# Editing a minibinder against ribosomal RNA large subunit methyltransferase H

The target is bacterial ribosomal RNA large subunit methyltransferase H.

Target sequence: MKIKIIALGKIKEKFLKEGIDEFMKRLTSYASLEIIELPAIEIKDENLTAKTLDLEGEKILSHIKPQSFVITMEIKGKMFSSEEFAEKIEELTNDGVSEIIFVIGSSCGISPIVSNRANLKMSMSKMTFLHQFARLILVEQIYRAFKIIKNETYHK

Starting binder: NEAEELAKEIKDFLKDVKKNNRSDMSDDDRDRFFAMFNALMELYREVEDEGDEDEEERLEKMAEKILKMWFKVLSQ

Co-folded model of the target and the binder:
Amino acid sequence: MKIKIIALGKIKEKFLKEGIDEFMKRLTSYASLEIIELPAIEIKDENLTAKTLDLEGEKILSHIKPQSFVITMEIKGKMFSSEEFAEKIEELTNDGVSEIIFVIGSSCGISPIVSNRANLKMSMSKMTFLHQFARLILVEQIYRAFKIIKNETYHK
Amino acid sequence: NEAEELAKEIKDFLKDVKKNNRSDMSDDDRDRFFAMFNALMELYREVEDEGDEDEEERLEKMAEKILKMWFKVLSQ
Repeated sequence: MKIKIIALGKIKEKFLKEGIDEFMKRLTSYASLEIIELPAIEIKDENLTAKTLDLEGEKILSHIKPQSFVITMEIKGKMFSSEEFAEKIEELTNDGVSEIIFVIGSSCGISPIVSNRANLKMSMSKMTFLHQFARLILVEQIYRAFKIIKNETYHK
Repeated sequence: NEAEELAKEIKDFLKDVKKNNRSDMSDDDRDRFFAMFNALMELYREVEDEGDEDEEERLEKMAEKILKMWFKVLSQ
């Protein structure tokens, strides 16, 4: 199983980067995981927001193969328990999906063309998290899912 | 100050989770940790925006220690 995370913007905080790297190390036993960090386009003019989202969306889509299963992280998406999320990943594996792509938007959200491409729209919480912290949360959630799938001690 | 109080609450929470001989965190425990840590990060961003390099470094060390404590809870 290949898993990609497409995220917009740099992580400046060393402690966040180290936290993500720790889960990436732990995940090497379960999946091929890659984080694709794309530059976020700074919006200085509100009239350009829709055009900027379209440009970001085209860049995101250029990293997505037609056969990939795309999950966008959206506030309006479906909330999953850790057990439900693990079941979904296992279901996709059993259905022959070879690549799952998670997309984390910027503070401006996710482009409509990316949201429309999504096979599944998922929410981490009703709360808005800082998007850099959301990246760490997602890698932990993926790790927790594999621990559940393998019936290993980590989740209650 | 506010960041120190929050960091202490997070550390105390993680110690309680570990003390109960848990092999991992429940979804509720994890959600509490994430909410508290996100609040700490918002305070860090305020300090970063103000340009107080000494306080910024201090908060970075606090956050790093908390994440290491979290990983110890998760690795049991």

All structures and binding effects described here come from computation, not measurement.

## Design 1: Asn38Val + Glu60Leu

In the binder's second helix, Asn38 lies against target Phe129 and Phe133 and hydrogen-bonds to the backbone of target Leu130. Glu60, in the third helix, touches target Phe15. Should these edits raise or lower affinity?

Result: They are expected to lower it, so the starting binder remains the current lead. No reliable bound arrangement emerges. Valine cannot make asparagine's side-chain hydrogen bond, but either edit could be responsible.

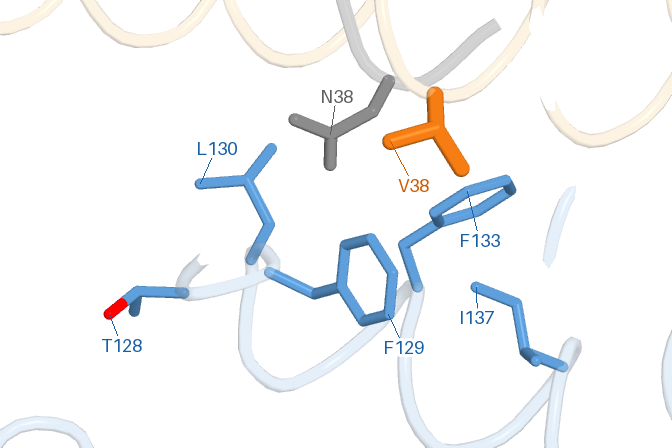
Asn38Val near target Phe129, Leu130 and Phe133, with the old side chain gray, the new one orange and target residues blue. The close-ups each come from a single predicted structure, whose polar contacts are dashed; some don't hold up in repeat predictions, and the text doesn't count them.

## Design 2: Asp27Ser + Asn38Trp

Binder Asp27, in the second helix, hydrogen-bonds to the side chain and backbone of target Ser82. Asn38 again starts beside the target's Phe129, Leu130 and Phe133. Is there any binding benefit from this pair?

Result: None. It is predicted to be a large liability and is dropped. The binder's placement is again uncertain. Serine may be too short or tryptophan too bulky, and their effects cannot be separated.

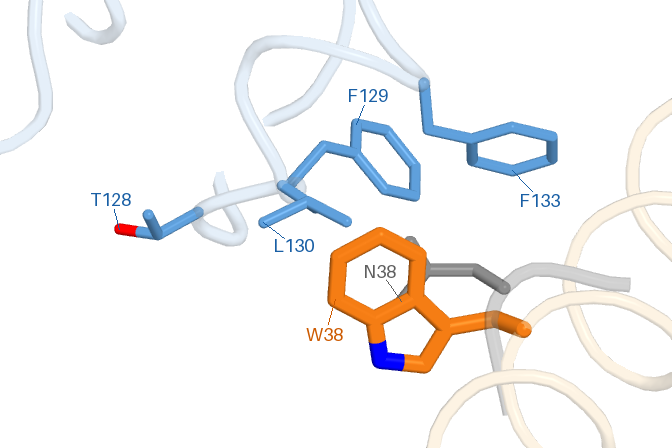
Asn38Trp near target Thr128, Phe129, Leu130 and Phe133.

## Design 3: Ala63Leu

Binder Ala63, in the third helix, touches target Phe15. Where does a leucine variant stand against the current lead?

Result: Ahead in predicted binding, and it becomes the current lead. Leu63 meets the same Phe15, and its longer nonpolar side chain probably covers more of the ring.

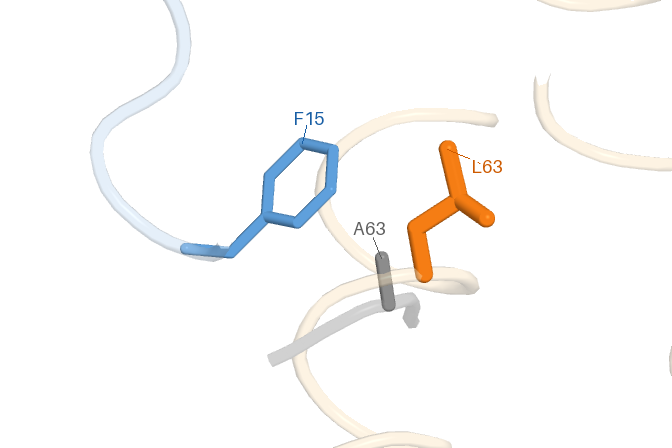
Ala63Leu beside target Phe15.

## Design 4: Phe34Arg

Binder Phe34, in the second helix, nestles among target Phe129, Phe133, Ile137 and Glu140. Could arginine boost binding?

Result: No, predicted binding falls sharply, and the edit is discarded. The model finds no dependable way to seat the binder. Despite the nearby glutamate, this patch is mostly hydrophobic, and burying a charge there is probably costly.

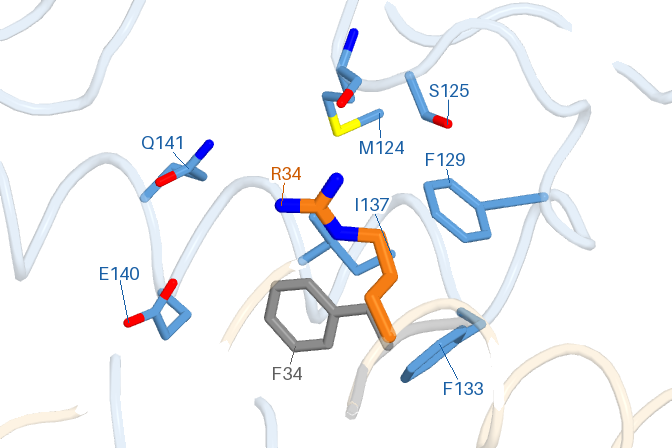
Phe34Arg laid onto the earlier design's pose, near target Phe129, Phe133, Ile137 and Glu140.

## Design 5: Asn38Gln

Binder Asn38 bonds to the target's Leu130 backbone between Phe129 and Phe133. Should a longer amide strengthen or weaken binding?

Result: Neither is expected, and Asn38 stays. Gln38 keeps those contacts and also bonds to the backbone of target Thr128, while binder Glu42 loses touch with Leu130. Either amide seems able to satisfy this stretch of backbone.

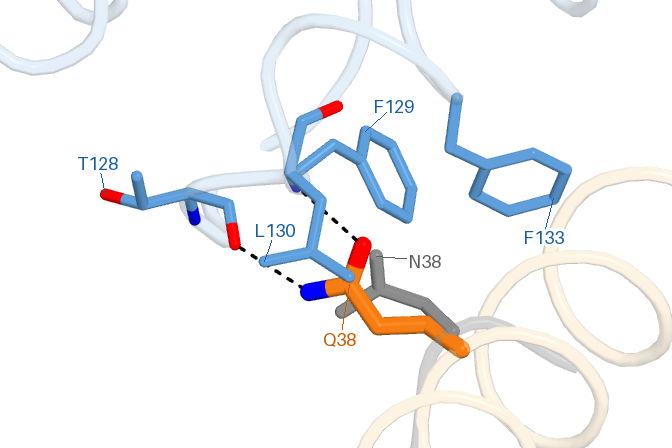
Asn38Gln near target Thr128, Phe129, Leu130 and Phe133.

## Design 6: Leu63Val

Binder Leu63 rests against target Phe15. Does valine offer any benefit?

Result: No, it is a predicted liability, so leucine stays. Val63 still meets Phe15, but binder Arg30 loses its bonds to target Ser82 and Glu140, and binder Phe34 also parts from Glu140. Like alanine, valine may lack the reach to cover Phe15 well, and it is less suited to a helix than leucine.

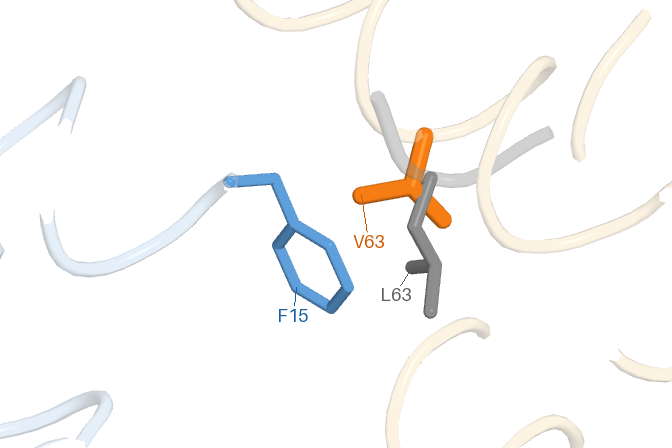
Leu63Val beside target Phe15.

## Design 7: Glu64Ser + Trp70Leu

In the binder's third helix, Glu64 touches target Phe15 and sits near the like-charged Glu18. Trp70 lies against target Phe23, Leu136 and Glu140. How does this variant compare with the current lead?

Result: It falls behind in modelled binding and is set aside. Ser64 only grazes Phe15, and Leu70 makes no lasting contact. Lost surface may outweigh any relief from charge repulsion, though neither edit is tested alone.

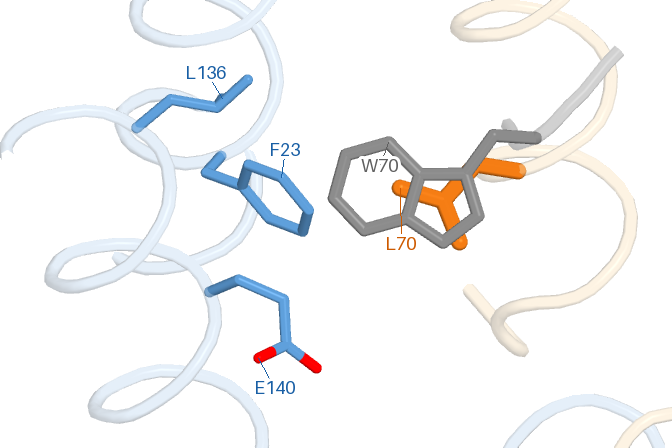
Trp70Leu near target Phe23, Leu136 and Glu140.

## Design 8: Phe34Tyr

Binder Phe34 contacts target Phe129, Phe133, Ile137 and Glu140. Could adding a hydroxyl improve binding?

Result: No, predicted binding stays about level, and Phe34 is retained. Tyr34 keeps the hydrophobic contacts and hydrogen-bonds to Glu140, but binder Arg30 and Trp70 lose their hold on that glutamate. The ring appears to be what matters, with the hydroxyl merely trading one interaction for others.

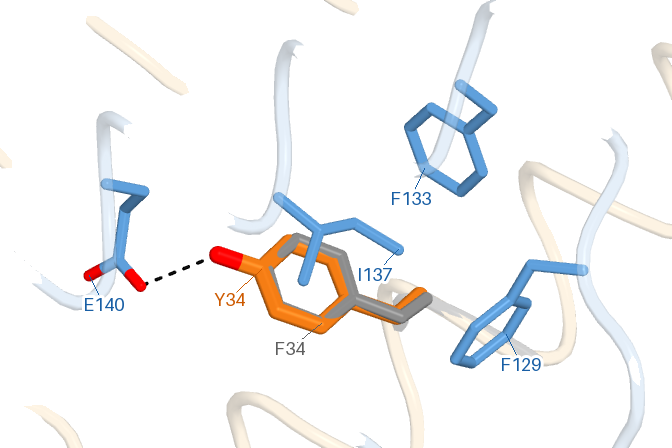
Phe34Tyr among target Phe129, Phe133, Ile137 and Glu140.

## Design 9: Arg22Ser

Arg22, in a binder loop, just brushes target Lys156, another positive residue. Is serine likely to enhance or reduce affinity?

Result: Neither, by prediction, and the edit is not kept. Ser22 has no persistent target contact, suggesting that this position contributes little.

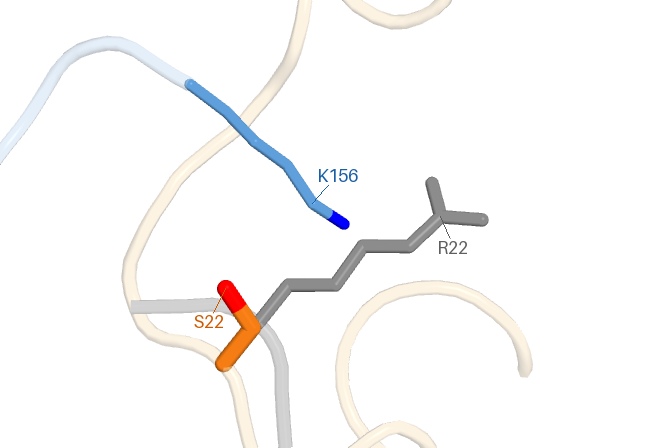
Arg22Ser near target Lys156.

## Design 10: Met25Leu

In the same loop, binder Met25 hydrogen-bonds through its backbone to target Arg144. Is anything gained with leucine?

Result: No benefit or harm is predicted, so Met25 stays. Leu25 keeps that bond and adds one between its backbone and that of target Tyr154. Main-chain bonding may explain why the side chain matters little.

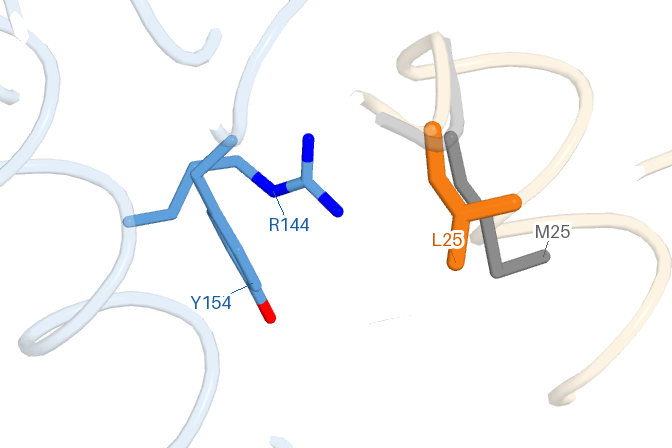
Met25Leu near target Arg144 and Tyr154.

## Design 11: Asp24Glu + Glu64Arg

Binder loop residue Asp24 lies along the target's tail, Thr153 through Lys156, and bonds to the Tyr154 backbone. Binder Glu64 touches target Phe15 near Glu18. Where does this pair place the binder?

Result: Ahead of the current lead in predicted binding, and both edits carry forward. Arg64 keeps Phe15 and forms a salt bridge with Glu18. Glu24 gives up His155 and the hydrogen bond, while binder Asn21 and Met25 gain bonds to Lys156. Turning repulsion into attraction plausibly helps, but the credit cannot be divided.

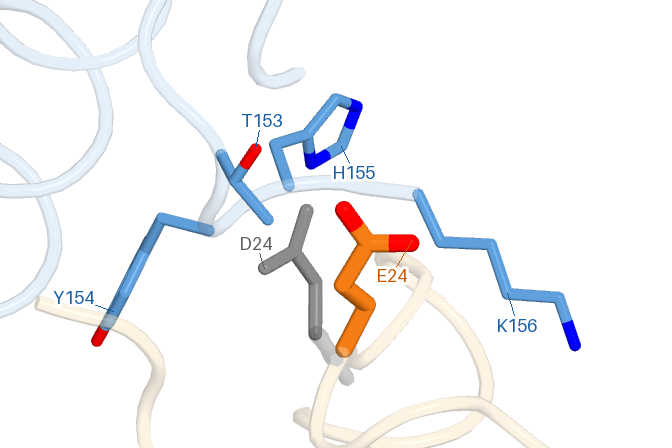
Asp24Glu beside target Thr153, Tyr154, His155 and Lys156.

## Design 12: Asp27Leu

Binder Asp27 hydrogen-bonds to target Ser82 but sits close to the like-charged Glu83. Could an uncharged leucine strengthen binding?

Result: No, it is predicted to weaken binding greatly and is rejected. Leu27 makes only glancing contact with target Ser81, and the binder's loop loses its bonds to Lys156. The hydrogen bonds to Ser82 are probably worth much more than the repulsion costs.

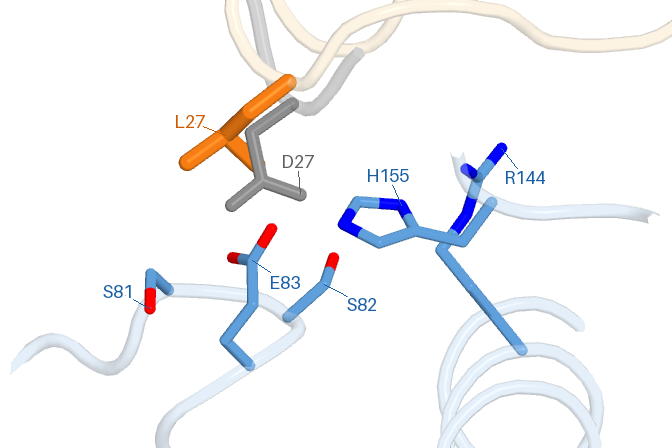
Asp27Leu near target Ser81, Ser82 and Glu83.

## Design 13: Ser26Thr

Binder Ser26, just before the second helix, lightly touches target Arg144 and Lys156. Should threonine raise or lower affinity?

Result: It is expected to lower it, and serine stays. Thr26 only skims Lys156. Such faint contacts do not explain the loss.

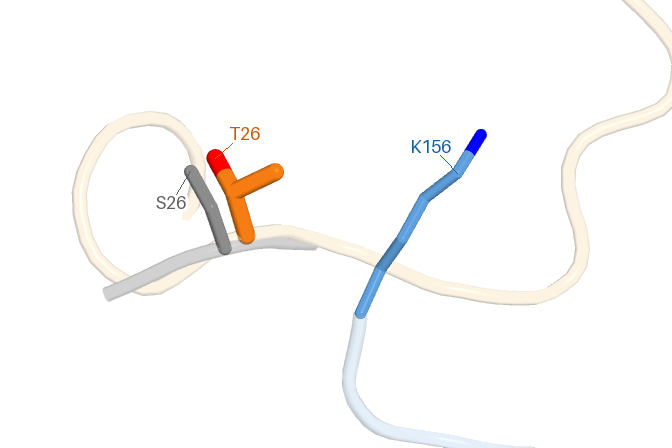
Ser26Thr near target Lys156.

## Design 14: Arg45Tyr

Binder Arg45, in the second helix, leans on target Leu130. Does tyrosine bring any benefit?

Result: Yes, a predicted benefit, making this the current lead. Tyr45 lies against target Leu130 and Glu13 and hydrogen-bonds to Glu13 and Gln132. A ring with a polar tip likely suits this mixed nonpolar and polar surface.

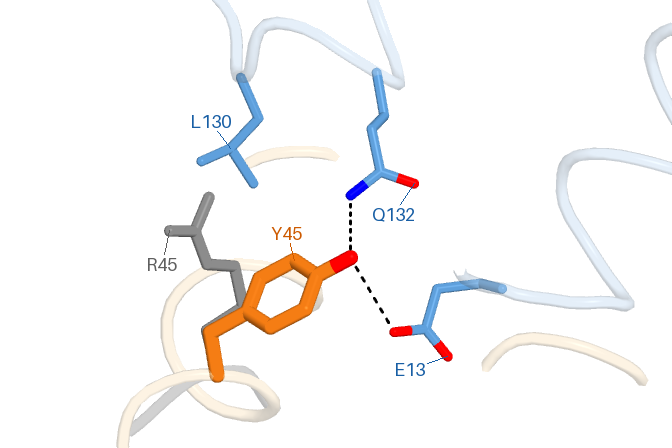
Arg45Tyr beside target Glu13, Leu130 and Gln132.

## Design 15: Asn38Pro

Binder Asn38 touches target Phe129, Leu130 and Phe133, with its hydrogen bond to the Leu130 backbone intact. How does proline compare?

Result: Far behind the current lead in computed binding, so it is abandoned. Pro38 keeps the phenylalanines but loses Leu130, and binder Arg30 loses its salt bridge to target Glu140. Proline lacks the side-chain amide shared by asparagine and glutamine, and it probably distorts the helix too.

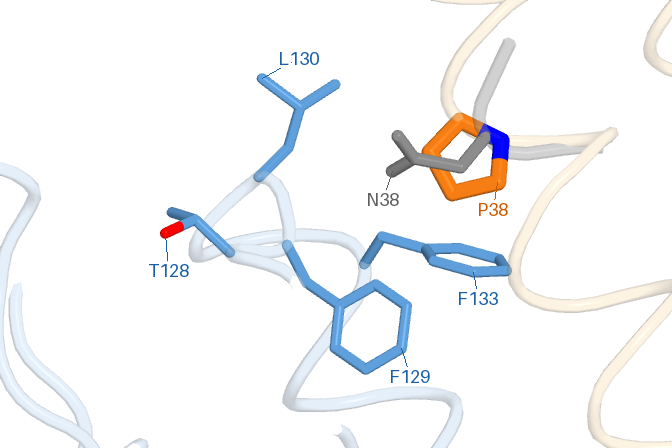
Asn38Pro near target Phe129, Leu130 and Phe133.

## Design 16: Glu60Asp + Lys68Arg

In the binder's third helix, Glu60 touches target Phe15, while Lys68 has no regular partner on the target. Could these edits, which preserve charge, boost binding?

Result: Yes, binding is predicted to improve, and both join the current lead. Asp60 hydrogen-bonds to the Phe15 backbone, and Arg68 forms a salt bridge with target Glu18. Binder Tyr45 still touches target Gln132 but no longer bonds to it. The new polar interactions may explain the gain, though neither edit is isolated.

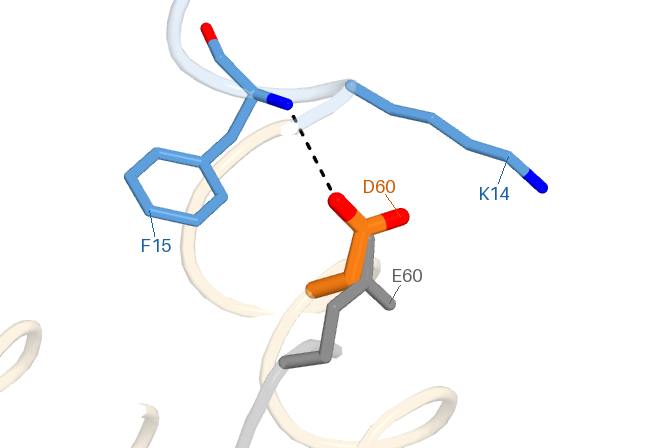
Glu60Asp beside target Lys14 and Phe15.

## Design 17: Glu24Gln

Binder Glu24 rests along target Thr153, Tyr154 and Lys156. Will removing its charge enhance or reduce affinity?

Result: Neither is expected, and Glu24 remains. Gln24 touches the same residues, so the negative charge seems dispensable here.

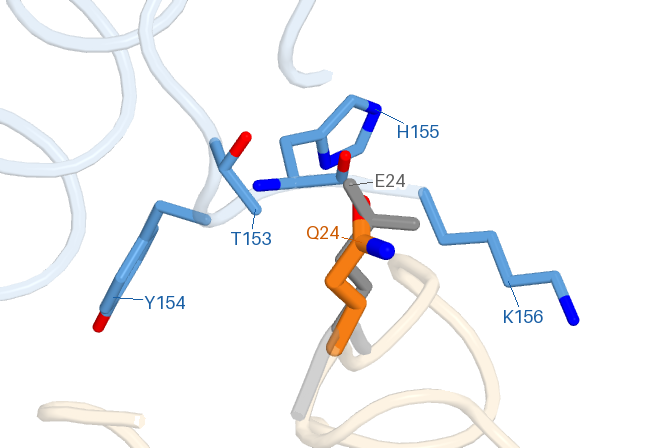
Glu24Gln beside target Thr153, Tyr154, His155 and Lys156.

## Design 18: Asp27Glu

Binder Asp27 bonds to the side chain and backbone of target Ser82. Is there any advantage in a longer acid?

Result: No benefit and no harm are predicted, and Asp27 stays. Glu27 preserves those bonds and reaches target His155, while the binder's loop loses several of its links to Lys156. Unlike leucine, either acid can accept hydrogen bonds from Ser82, which probably explains the tolerance.

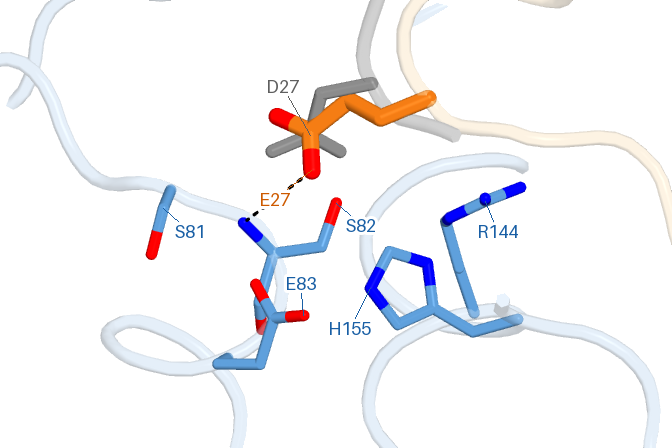
Asp27Glu near target Ser82, Glu83 and His155.

## What this target wants from a binder

The best design overall is Design 16, carrying Asp24Glu + Arg45Tyr + Glu60Asp + Ala63Leu + Glu64Arg + Lys68Arg. It is predicted to bind far better than the starting binder, with a confidently modelled interface.

Final binder: NEAEELAKEIKDFLKDVKKNNRSEMSDDDRDRFFAMFNALMELYYEVEDEGDEDEEERLDKMLRKILRMWFKVLSQ

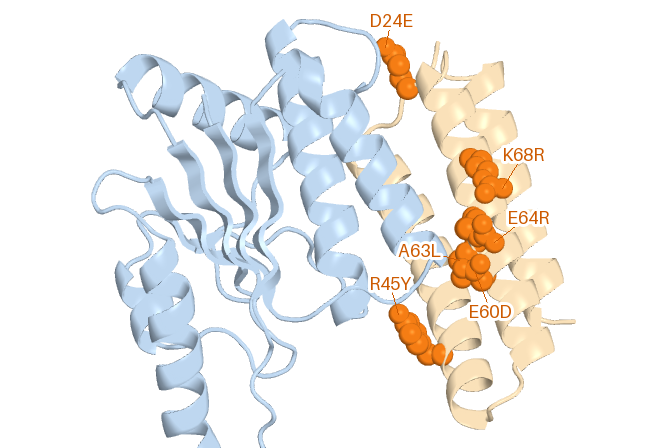
The whole final complex, with the target pale blue, the binder pale orange and side chains that differ from the start as orange spheres.

The predictions favor a hydrophobic center. Binder position 34 needs an aromatic ring, phenylalanine or tyrosine, against target Phe129, Phe133 and Ile137. Position 63 does best with leucine against target Phe15, which binder Phe37, Met41 and Leu67 also cover. Binder Trp70, Phe71 and Leu74 meet target Phe23, though none is tested alone.

They also favor well-placed polar groups: an acid at binder position 27 for target Ser82, an amide at 38 for the Leu130 backbone, and tyrosine at 45 beside target Glu13 and Leu130. Arginines at 64 and 68 facing target Glu18, and aspartate at 60 by the Phe15 backbone, look useful, although each arrives with a second edit. Binder loop positions 22, 24 and 25 tolerate the substitutions tried.

The predictions argue against arginine at binder position 34, leucine at 27, proline at 38, shorter side chains at 63 and threonine at 26. Above all, they favor keeping the aromatic contact at 34 and the hydrogen bonds at 27 and 38, since every large predicted loss involves one of these positions.